# Pairing a minibinder with a tail protein's strand

The binder covers a patch of β-strands and neighbouring loops on the Siphovirus-type tail component C-terminal domain-containing protein from Veillonella seminalis. The second strand of this 70-residue minibinder pairs with a target strand through backbone hydrogen bonds, while its first helix rests on the adjoining surface.

Target sequence: MEVTKAPMVVHNLGSVDTPMTFRLIPKKEMPAVTIWHEEMKKHMKLSDALLIAPRMAMVNTKEGTVWRDEANSINTFSGQFLSAVPGKNTFFYTGGAGRIEISFTNRWFL

Starting binder: EITLTLTRKELLAFLKRLAEEAKSKGQTMSLRNIFDIGDDGTISPTVIINIDGGNYYEIIVLSDDDDDDN

A model of the two together, with the target as the first chain:
């Protein structure tokens, strides 16, 4: 059972919705992962018994891809490919201990 | 590389200033938000900011609600 004490908050300083890269890096394992986006009211899930350290998963929401290291693991994915909305983005994580990296580039109209 | 330790309020203000400057200079500003999740479910955030043609920042984010050693 994983219980978060605080949400994962990221700030999109641009003016448009921006695709993101999620890296899921288990300390031991992350066989059942849910990431909920509070502002969009959407989630994504990865169900992957092979996501065991030192392997990592990468979710690229621009391309709609999921890779466990160099293995295509799109079959583990369900839900929606999430974006960073302008302003505050609040993510709630359920899964194993480890590191979650959320990356994106600011985008502006002009 | 520049390393800073900021509260959440200071981080947001800093990010807004950097974003305005990068926008005015036509520079790309990329963010890597790192969340270390412990076995007890605690989350320790770090923010890495990379500005193309400019500086690289690493921000250690403080909890500003608890006085765990001030």
């Amino acid at each position: 059972m994983e219980v978060t004490k605080a949400p994962m908050v990221v700030h999109n300083l641009g003016s448009v919705d921006t695709p993101m890269t999620f890296r899921l890096i288990p300390k031991k394992e992350m066989p059942a992962v849910t990431i909920w986006h509070e502002e969009m009211k959407k989630h994504m899930k990865l169900s992957d018994a092979l996501l065991i350290a030192p392997r990592m998963a990468m979710v690229n929401t621009k391309e709609g891809t999921v890779w466990r290291d160099e293995a295509n693991s799109i079959n583990t994915f369900s839900g929606q490919f999430l974006s960073a909305v302008p302003g505050k983005n609040t993510f709630f994580y359920t899964g194993g201990a480890g590191r979650i990296e959320i990356s994106f580039t600011n985008r502006w109209f002009l | 590389e520049i390393t800073l330790t900021l509260t959440r309020k200071e981080l947001l203000a800093f990010l807004k200033r950097l974003a305005e400057e990068a926008k005015s200079k036509g520079q790309t500003m990329s963010l890597r938000n790192i969340f270390d999740i412990g076995d007890d479910g605690t989350i320790s955030p770090t923010v890495i900011i990379n500005i193309d043609g400019g500086n690289y920042y690493e921000i250690i984010v403080l909890s500003d609600d608890d006085d765990d050693d001030n």

All structures and outcomes here are computed, and none has been confirmed by experiment. Mutations are always in the binder. Each variant is built on and compared with the working design, the best one so far.

## 1. L15E, L31K and F35V

Are these mutations likely to harm binding? Yes, predicted binding is weaker.

In the binder's helix, L15 lies against target H11 and L13, which glutamate only grazes. On the strand, K31 keeps its contacts with target F104 and adds a hydrogen bond to the backbone of target H11. V35 retains target M8 but misses V10 and I102, and the binder's N33 also loses side-chain contact with I102. Reduced nonpolar packing may outweigh the added bond.

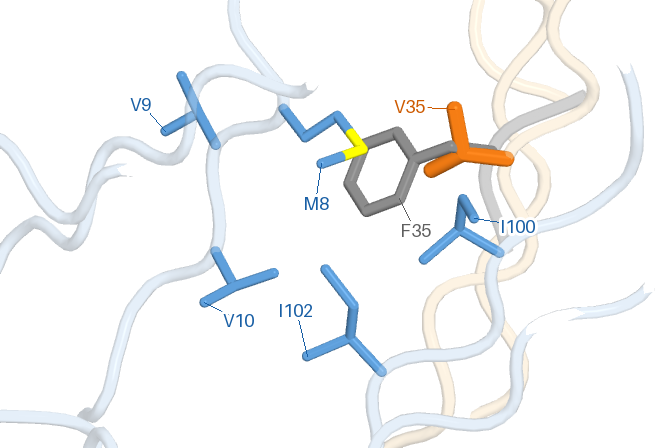
F35V near target M8, V10 and I102, with the old side chain gray, the new one orange and target residues blue. The close-ups each come from a single predicted structure, whose polar contacts are dashed; the discussion ignores those that don't recur across predictions.

## 2. K16T, A19L and D40L

If we swap these in, is the binder expected to hold the target any differently? Yes, its predicted hold loosens.

Helix residue A19 touches target L13, and leucine extends to N106 and W108 too. However, the binder's L15 comes away from target H11 and L13, so the added bulk may displace the helix. Position 16 skims target L13 either way, and loop position 40 has no lasting contact.

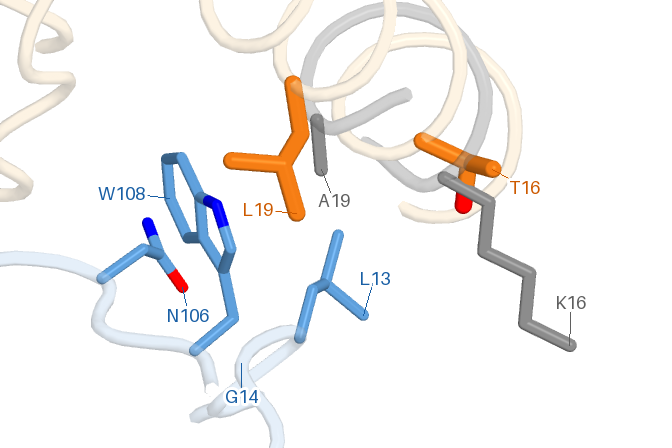
A19L and K16T beside target L13, N106 and W108.

## 3. N33E, F35I and I37E

True or false: these mutations change predicted binding very little. False; it deteriorates sharply.

All lie on the pairing strand, whose backbone bonds survive. E33 loses asparagine's side-chain hydrogen bond to the backbone of target I102, and I35 misses target V10 and I102. E37 leaves target Y93 for V3, K5, A97 and a further bond to G98. The binder's L15 also disengages. Carboxylates probably suit this largely nonpolar surface poorly.

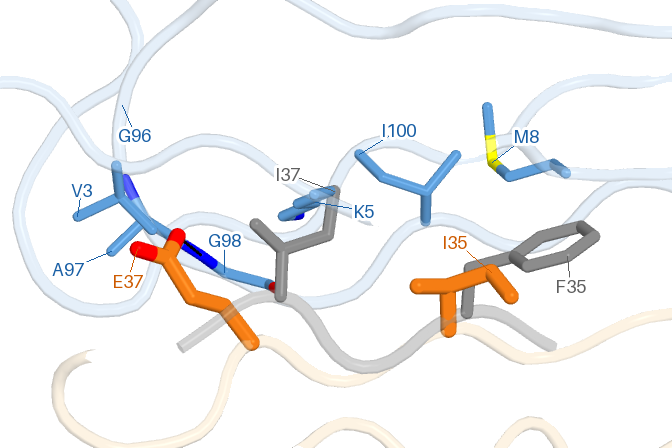
F35I and I37E among target V3, K5, M8, A97 and I100.

## 4. K23R, S30T and Y56K

Where does this variant stand relative to the working design? Ahead in predicted binding, so it becomes the working design.

Arginine at helix position 23 rests on target W108 as lysine did, threonine keeps serine's hydrogen bond to target T105, and position 56 makes no stable contact. Arginine stacks well on aromatic rings and threonine favors strands, but the contacts are unchanged and no single mutation can take the credit.

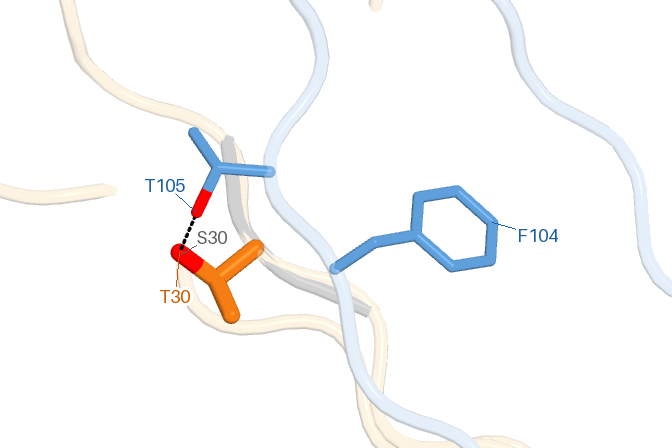
S30T next to target F104 and T105.

## 5. D40N

True or false: D40N makes this a weaker binder in the prediction. False; computed binding barely shifts, and the mutation is not kept.

Neither aspartate nor asparagine at this loop position engages the target consistently, so the charge appears dispensable.

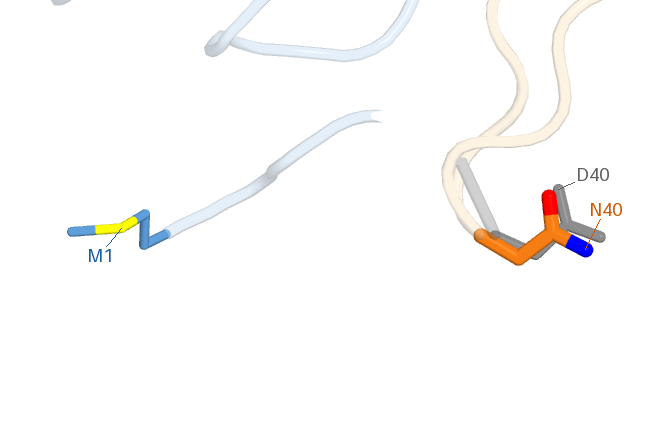
D40N with target M1.

## 6. A19G, N33S and G38P

Do these mutations bring about stronger predicted binding? No, it weakens greatly.

Glycine slackens the helix's contact with target L13. S33 keeps the backbone pairing but gives up asparagine's packing on target V10 and I102 and its side-chain hydrogen bond. P38 loses a faint contact with target A97. Glycine in a helix and proline in a strand may also destabilize the binder itself.

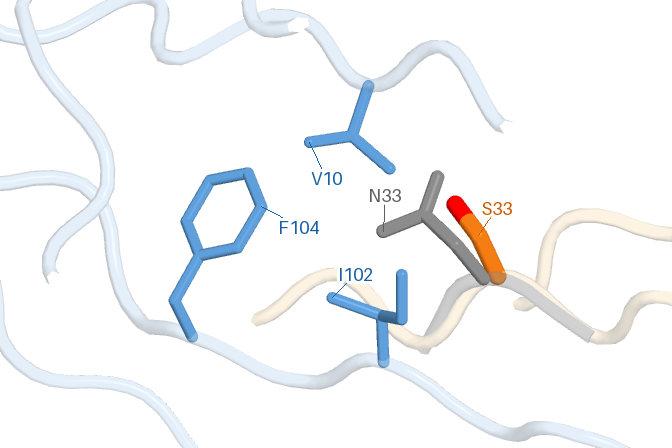
N33S beside target V10, I102 and F104.

## 7. I34L, F35V and D36E

Is this trio likely to be harmful to binding? Yes, the prediction is for weaker binding.

L34 still lies across target R99 and E101, and E36 preserves the salt bridge to R99. The visible losses resemble those of variant 1: V35 falls short of target V10 and I102, and the binder's N33 loses its side-chain hold on I102. This could explain the decline, though the mutations are not separated.

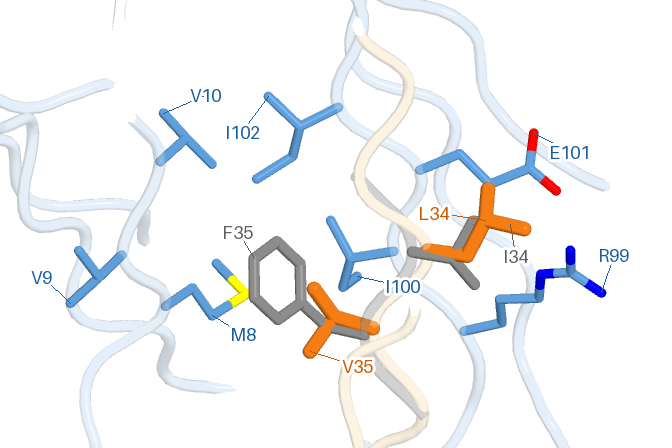
F35V and I34L with target M8, V10, R99, E101 and I102.

## 8. L31Y, I34L and F35M

With these swapped in, does the modelled binder hold on any differently? Yes, it is predicted to hold less well.

Y31 stays on target F104 and adds packing and a hydrogen bond with N106, while L34 keeps isoleucine's partners. M35 touches target M8 and I100 but leaves V10 and I102. A flexible methionine may be a poor substitute for the broad ring, although either strand neighbour could share the blame.

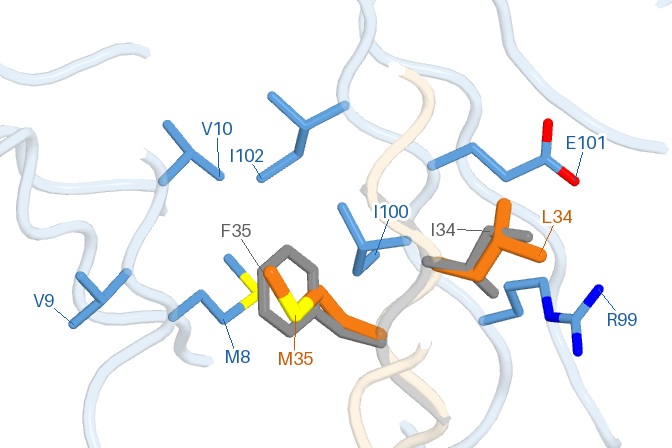
F35M and I34L with target M8, V10, R99, I100 and E101.

## 9. M29K, R32Y and D40S

True or false: this set has little effect on predicted binding. False; binding is expected to be far weaker.

At the start of the strand, K29 retains the backbone bond to target N106 and leans against that residue. Y32 trades arginine's salt bridge with target E101 for contact with S103, and position 40 remains unengaged. The lost charge pair may contribute, but the contacts do not clearly explain so large a drop.

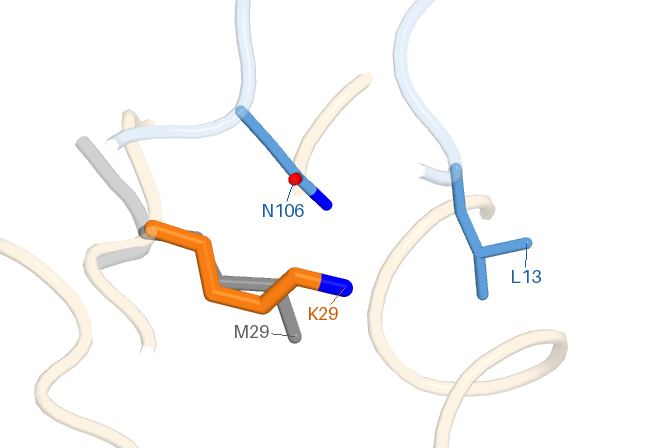
M29K near target L13 and N106.

## 10. L15D, R23N and G38A

Where does this variant place against the working design? Far behind in predicted binding.

D15 keeps target L13 but loses H11, and puts a charge beside a nonpolar side chain. N23 still touches target W108, though with less surface to offer than arginine. A38, like glycine, only brushes target A97. The helix mutations are plausible causes, and a new backbone bond from the binder's G41 to target K5 does not compensate.

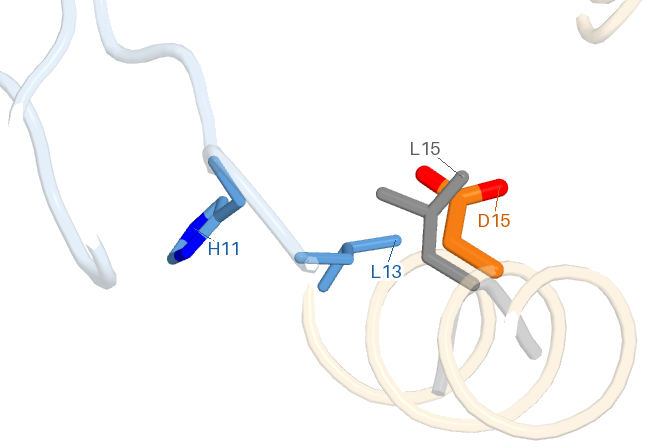
L15D beside target H11 and L13.

## 11. N50S

True or false: N50S weakens predicted binding. False; the variant is computed to bind more strongly and becomes the working design.

Position 50 is on the binder's third strand and has no persistent target contact with either side chain. The gain belongs to this mutation alone, but the contacts do not explain it. An effect on the binder's own fold is one possibility.

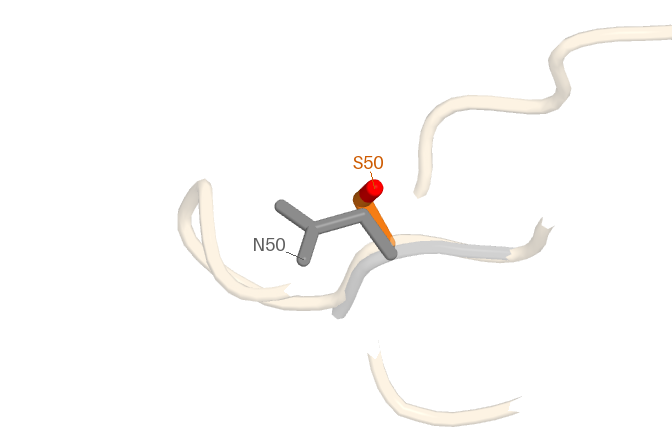
N50S, with no target residue near enough to draw.

## 12. L12E, A19V and N33T

Is stronger binding expected from these mutations? No, the prediction is much weaker binding.

In the helix, E12 largely withdraws from target H11, and the binder's L15 loses it too, although V19 adds target W108 to L13. T33 keeps target V10 but loses the side-chain bond and packing with I102. Both helix and strand seem less well seated.

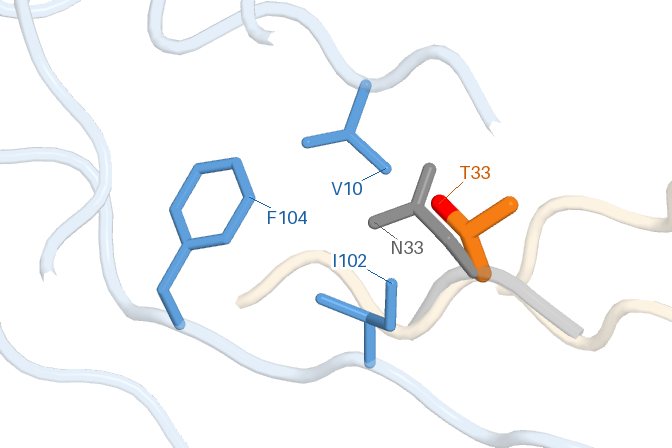
N33T next to target V10, I102 and F104.

## 13. I34F, F35L and D36V

Are these mutations likely to hurt binding? Yes, and the predicted loss is large.

F34 keeps target E101 but leaves R99. V36 touches R99 but cannot replace aspartate's salt bridge, so that target charge loses its partner. L35 retains target M8 and I102 while missing V10. Greater hydrophobicity seems a poor trade beside the charged target residues.

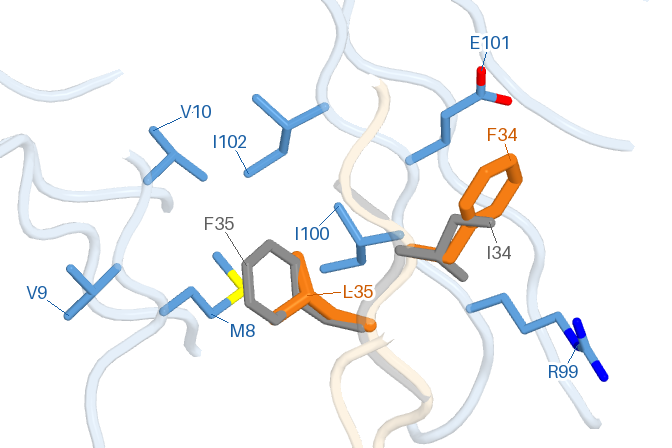
F35L and I34F with target M8, V10, R99, E101 and I102.

## 14. T30A, N33Q and I37M

If these go in, does the predicted hold on the target change? Yes, it becomes far weaker.

Alanine lacks the hydroxyl that bonds to target T105. The longer Q33 bonds to the backbone of target V9, giving up asparagine's side-chain contacts with I102. M37 keeps target Y93 and adds M8. The original hydrogen bonds may be worth more than the new contacts.

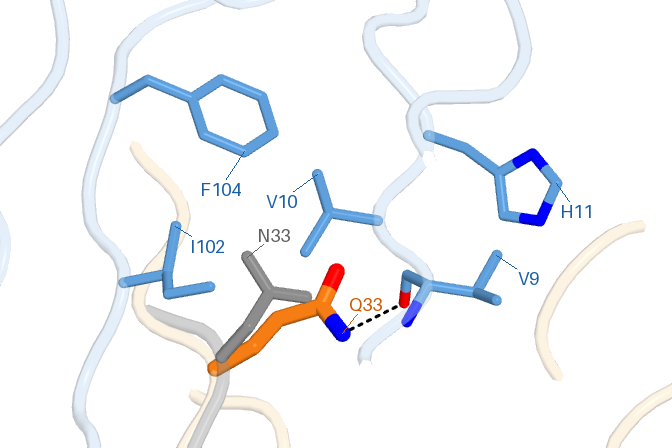
N33Q among target V9, V10, H11 and I102.

## 15. L12F, A19F and D39A

True or false: predicted binding is almost unaffected by these mutations. False; it falls steeply.

F12 rests on target H11 as leucine did, and F19 spreads from target L13 to G14, N106 and W108. In the loop, A39 forfeits the salt bridge to target K27. That loss, or crowding by the new rings, may outweigh the extra contact.

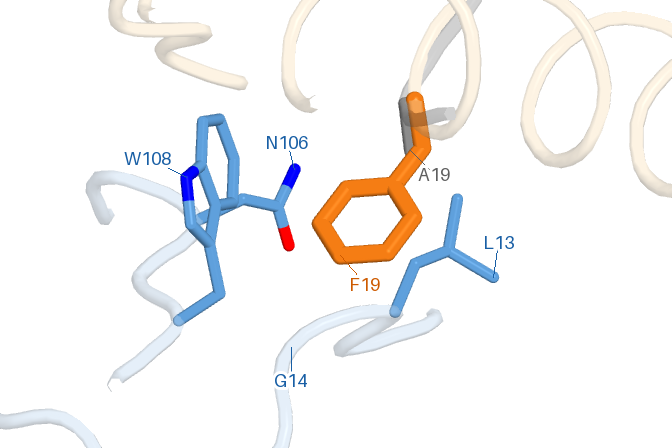
A19F against target L13, G14, N106 and W108.

## 16. L12Q, D36S and D39N

How does this variant compare with the working design? It trails in predicted binding.

Q12 scarcely meets target H11. S36 and N39 remain polar but are uncharged, so the salt bridges to target R99 and K27 disappear. Unlike D40, these aspartates have positive partners, which probably makes their charge more valuable.

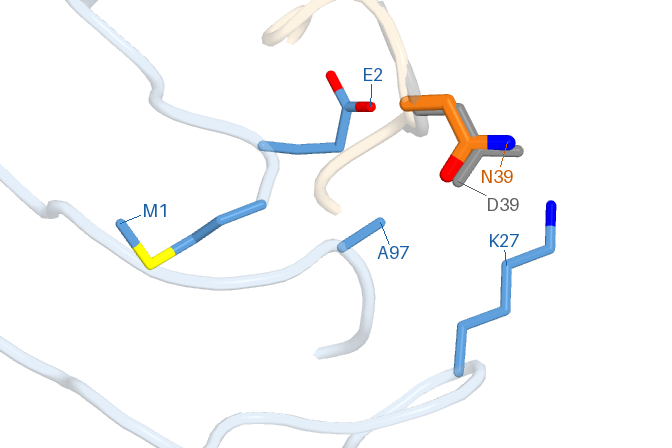
D39N near target E2, K27 and A97.

## 17. E1P, L11N and I49V

True or false: these mutations make a weaker binder in the model. False; predicted binding strengthens, and this becomes the working design.

The positions lie at the binder's N-terminus, in its helix and on its third strand, and none holds a contact with the target before or after. The binder's L15 even loses target H11, so that contact is not essential. The contacts leave the gain unexplained.

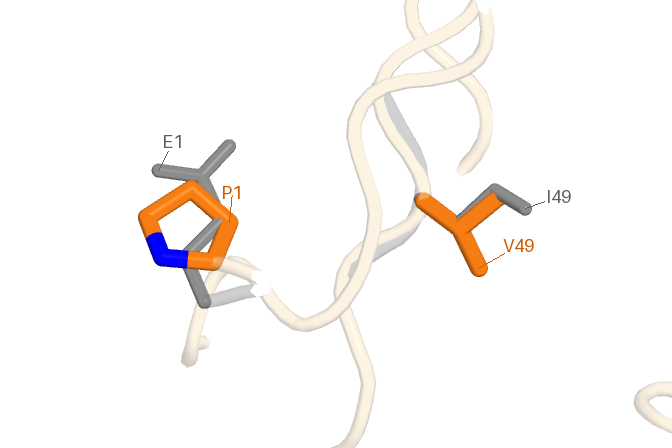
E1P and I49V, with no target residue close enough to show.

## 18. I34K

Does I34K bring about stronger predicted binding? No, it roughly matches the working design and is not adopted.

Lysine's long stem lies across target R99 and E101 as isoleucine did. Its charge comes near the like-charged R99, perhaps offset by the acidic E101. This strand position evidently tolerates a charged side chain.

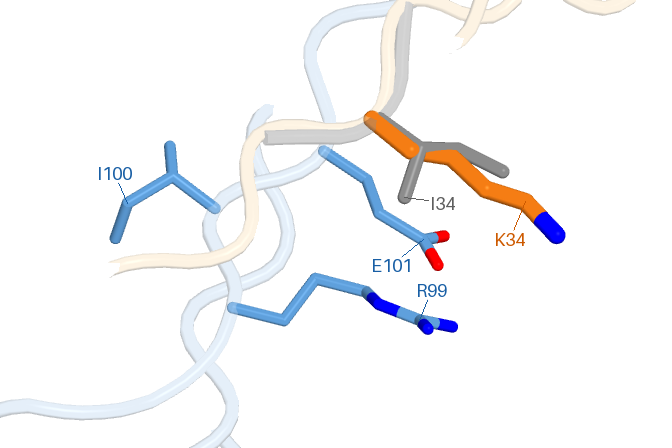
I34K beside target R99 and E101.

## 19. T30S, R32H and F35V

Are these mutations likely to harm binding? No, they are predicted to be about neutral, and the working design stays.

S30 keeps the hydrogen bond to target T105. H32 gives up the salt bridge with target E101, but escapes the like charge of target R23 and bonds to S103. V35 again misses target V10 and I102, yet the binder's N33 keeps its contacts, unlike in variants 1 and 7, and its G41 gains a backbone bond to target K5. Losing the ring can apparently be tolerated or offset.

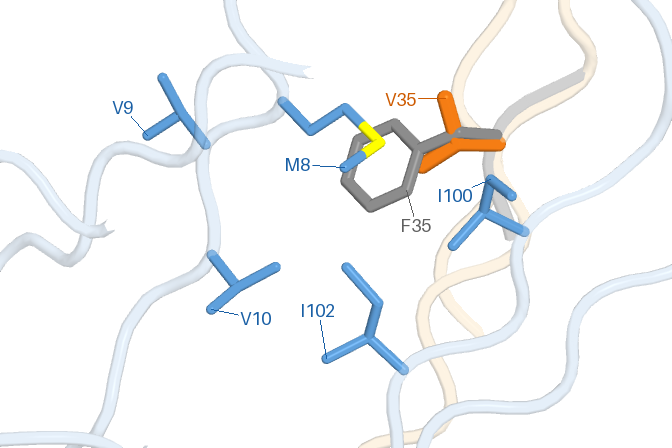
F35V with target M8, V10 and I102.

## What this target wants

The best design is variant 17, which carries E1P, L11N, K23R, S30T, I49V, N50S and Y56K and is predicted to bind far better than the start.

Final binder: PITLTLTRKENLAFLKRLAEEARSKGQTMTLRNIFDIGDDGTISPTVIVSIDGGNKYEIIVLSDDDDDDN

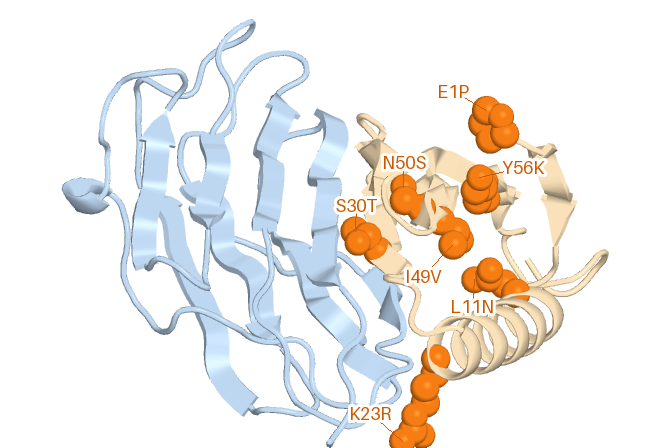
The whole final complex, with the target pale blue, the binder pale orange and side chains that differ from the start as orange spheres.

The predictions favor a binder strand, positions 29 to 37, paired along target G98 to N106. Asparagine looks best at binder position 33, where it bonds to the backbone of target I102; every variant replacing it fares far worse, though always with other mutations present. Nonpolar side chains suit the sites nearby: L31 on target F104, I37 on target Y93, and F35 on target M8, V10 and I102, although valine at 35 passes in one combination.

The favored polar features are a hydroxyl at binder position 30 for target T105, and acidic residues at 36 and 39 for target R99 and K27. Position 34 accepts isoleucine or lysine, and 32 appears to accept arginine or histidine. On the helix, the predictions favor leucines at 12 and 15 and a small alanine at 19 against target H11 and L13, with arginine at 23 on target W108.

Variants that put acids at the nonpolar sites, enlarge position 19 or remove the charges at 36 and 39 are all predicted to bind worse, even when they add contacts. The computed gains come from preserving this interface while making conservative changes within it or mutations outside it.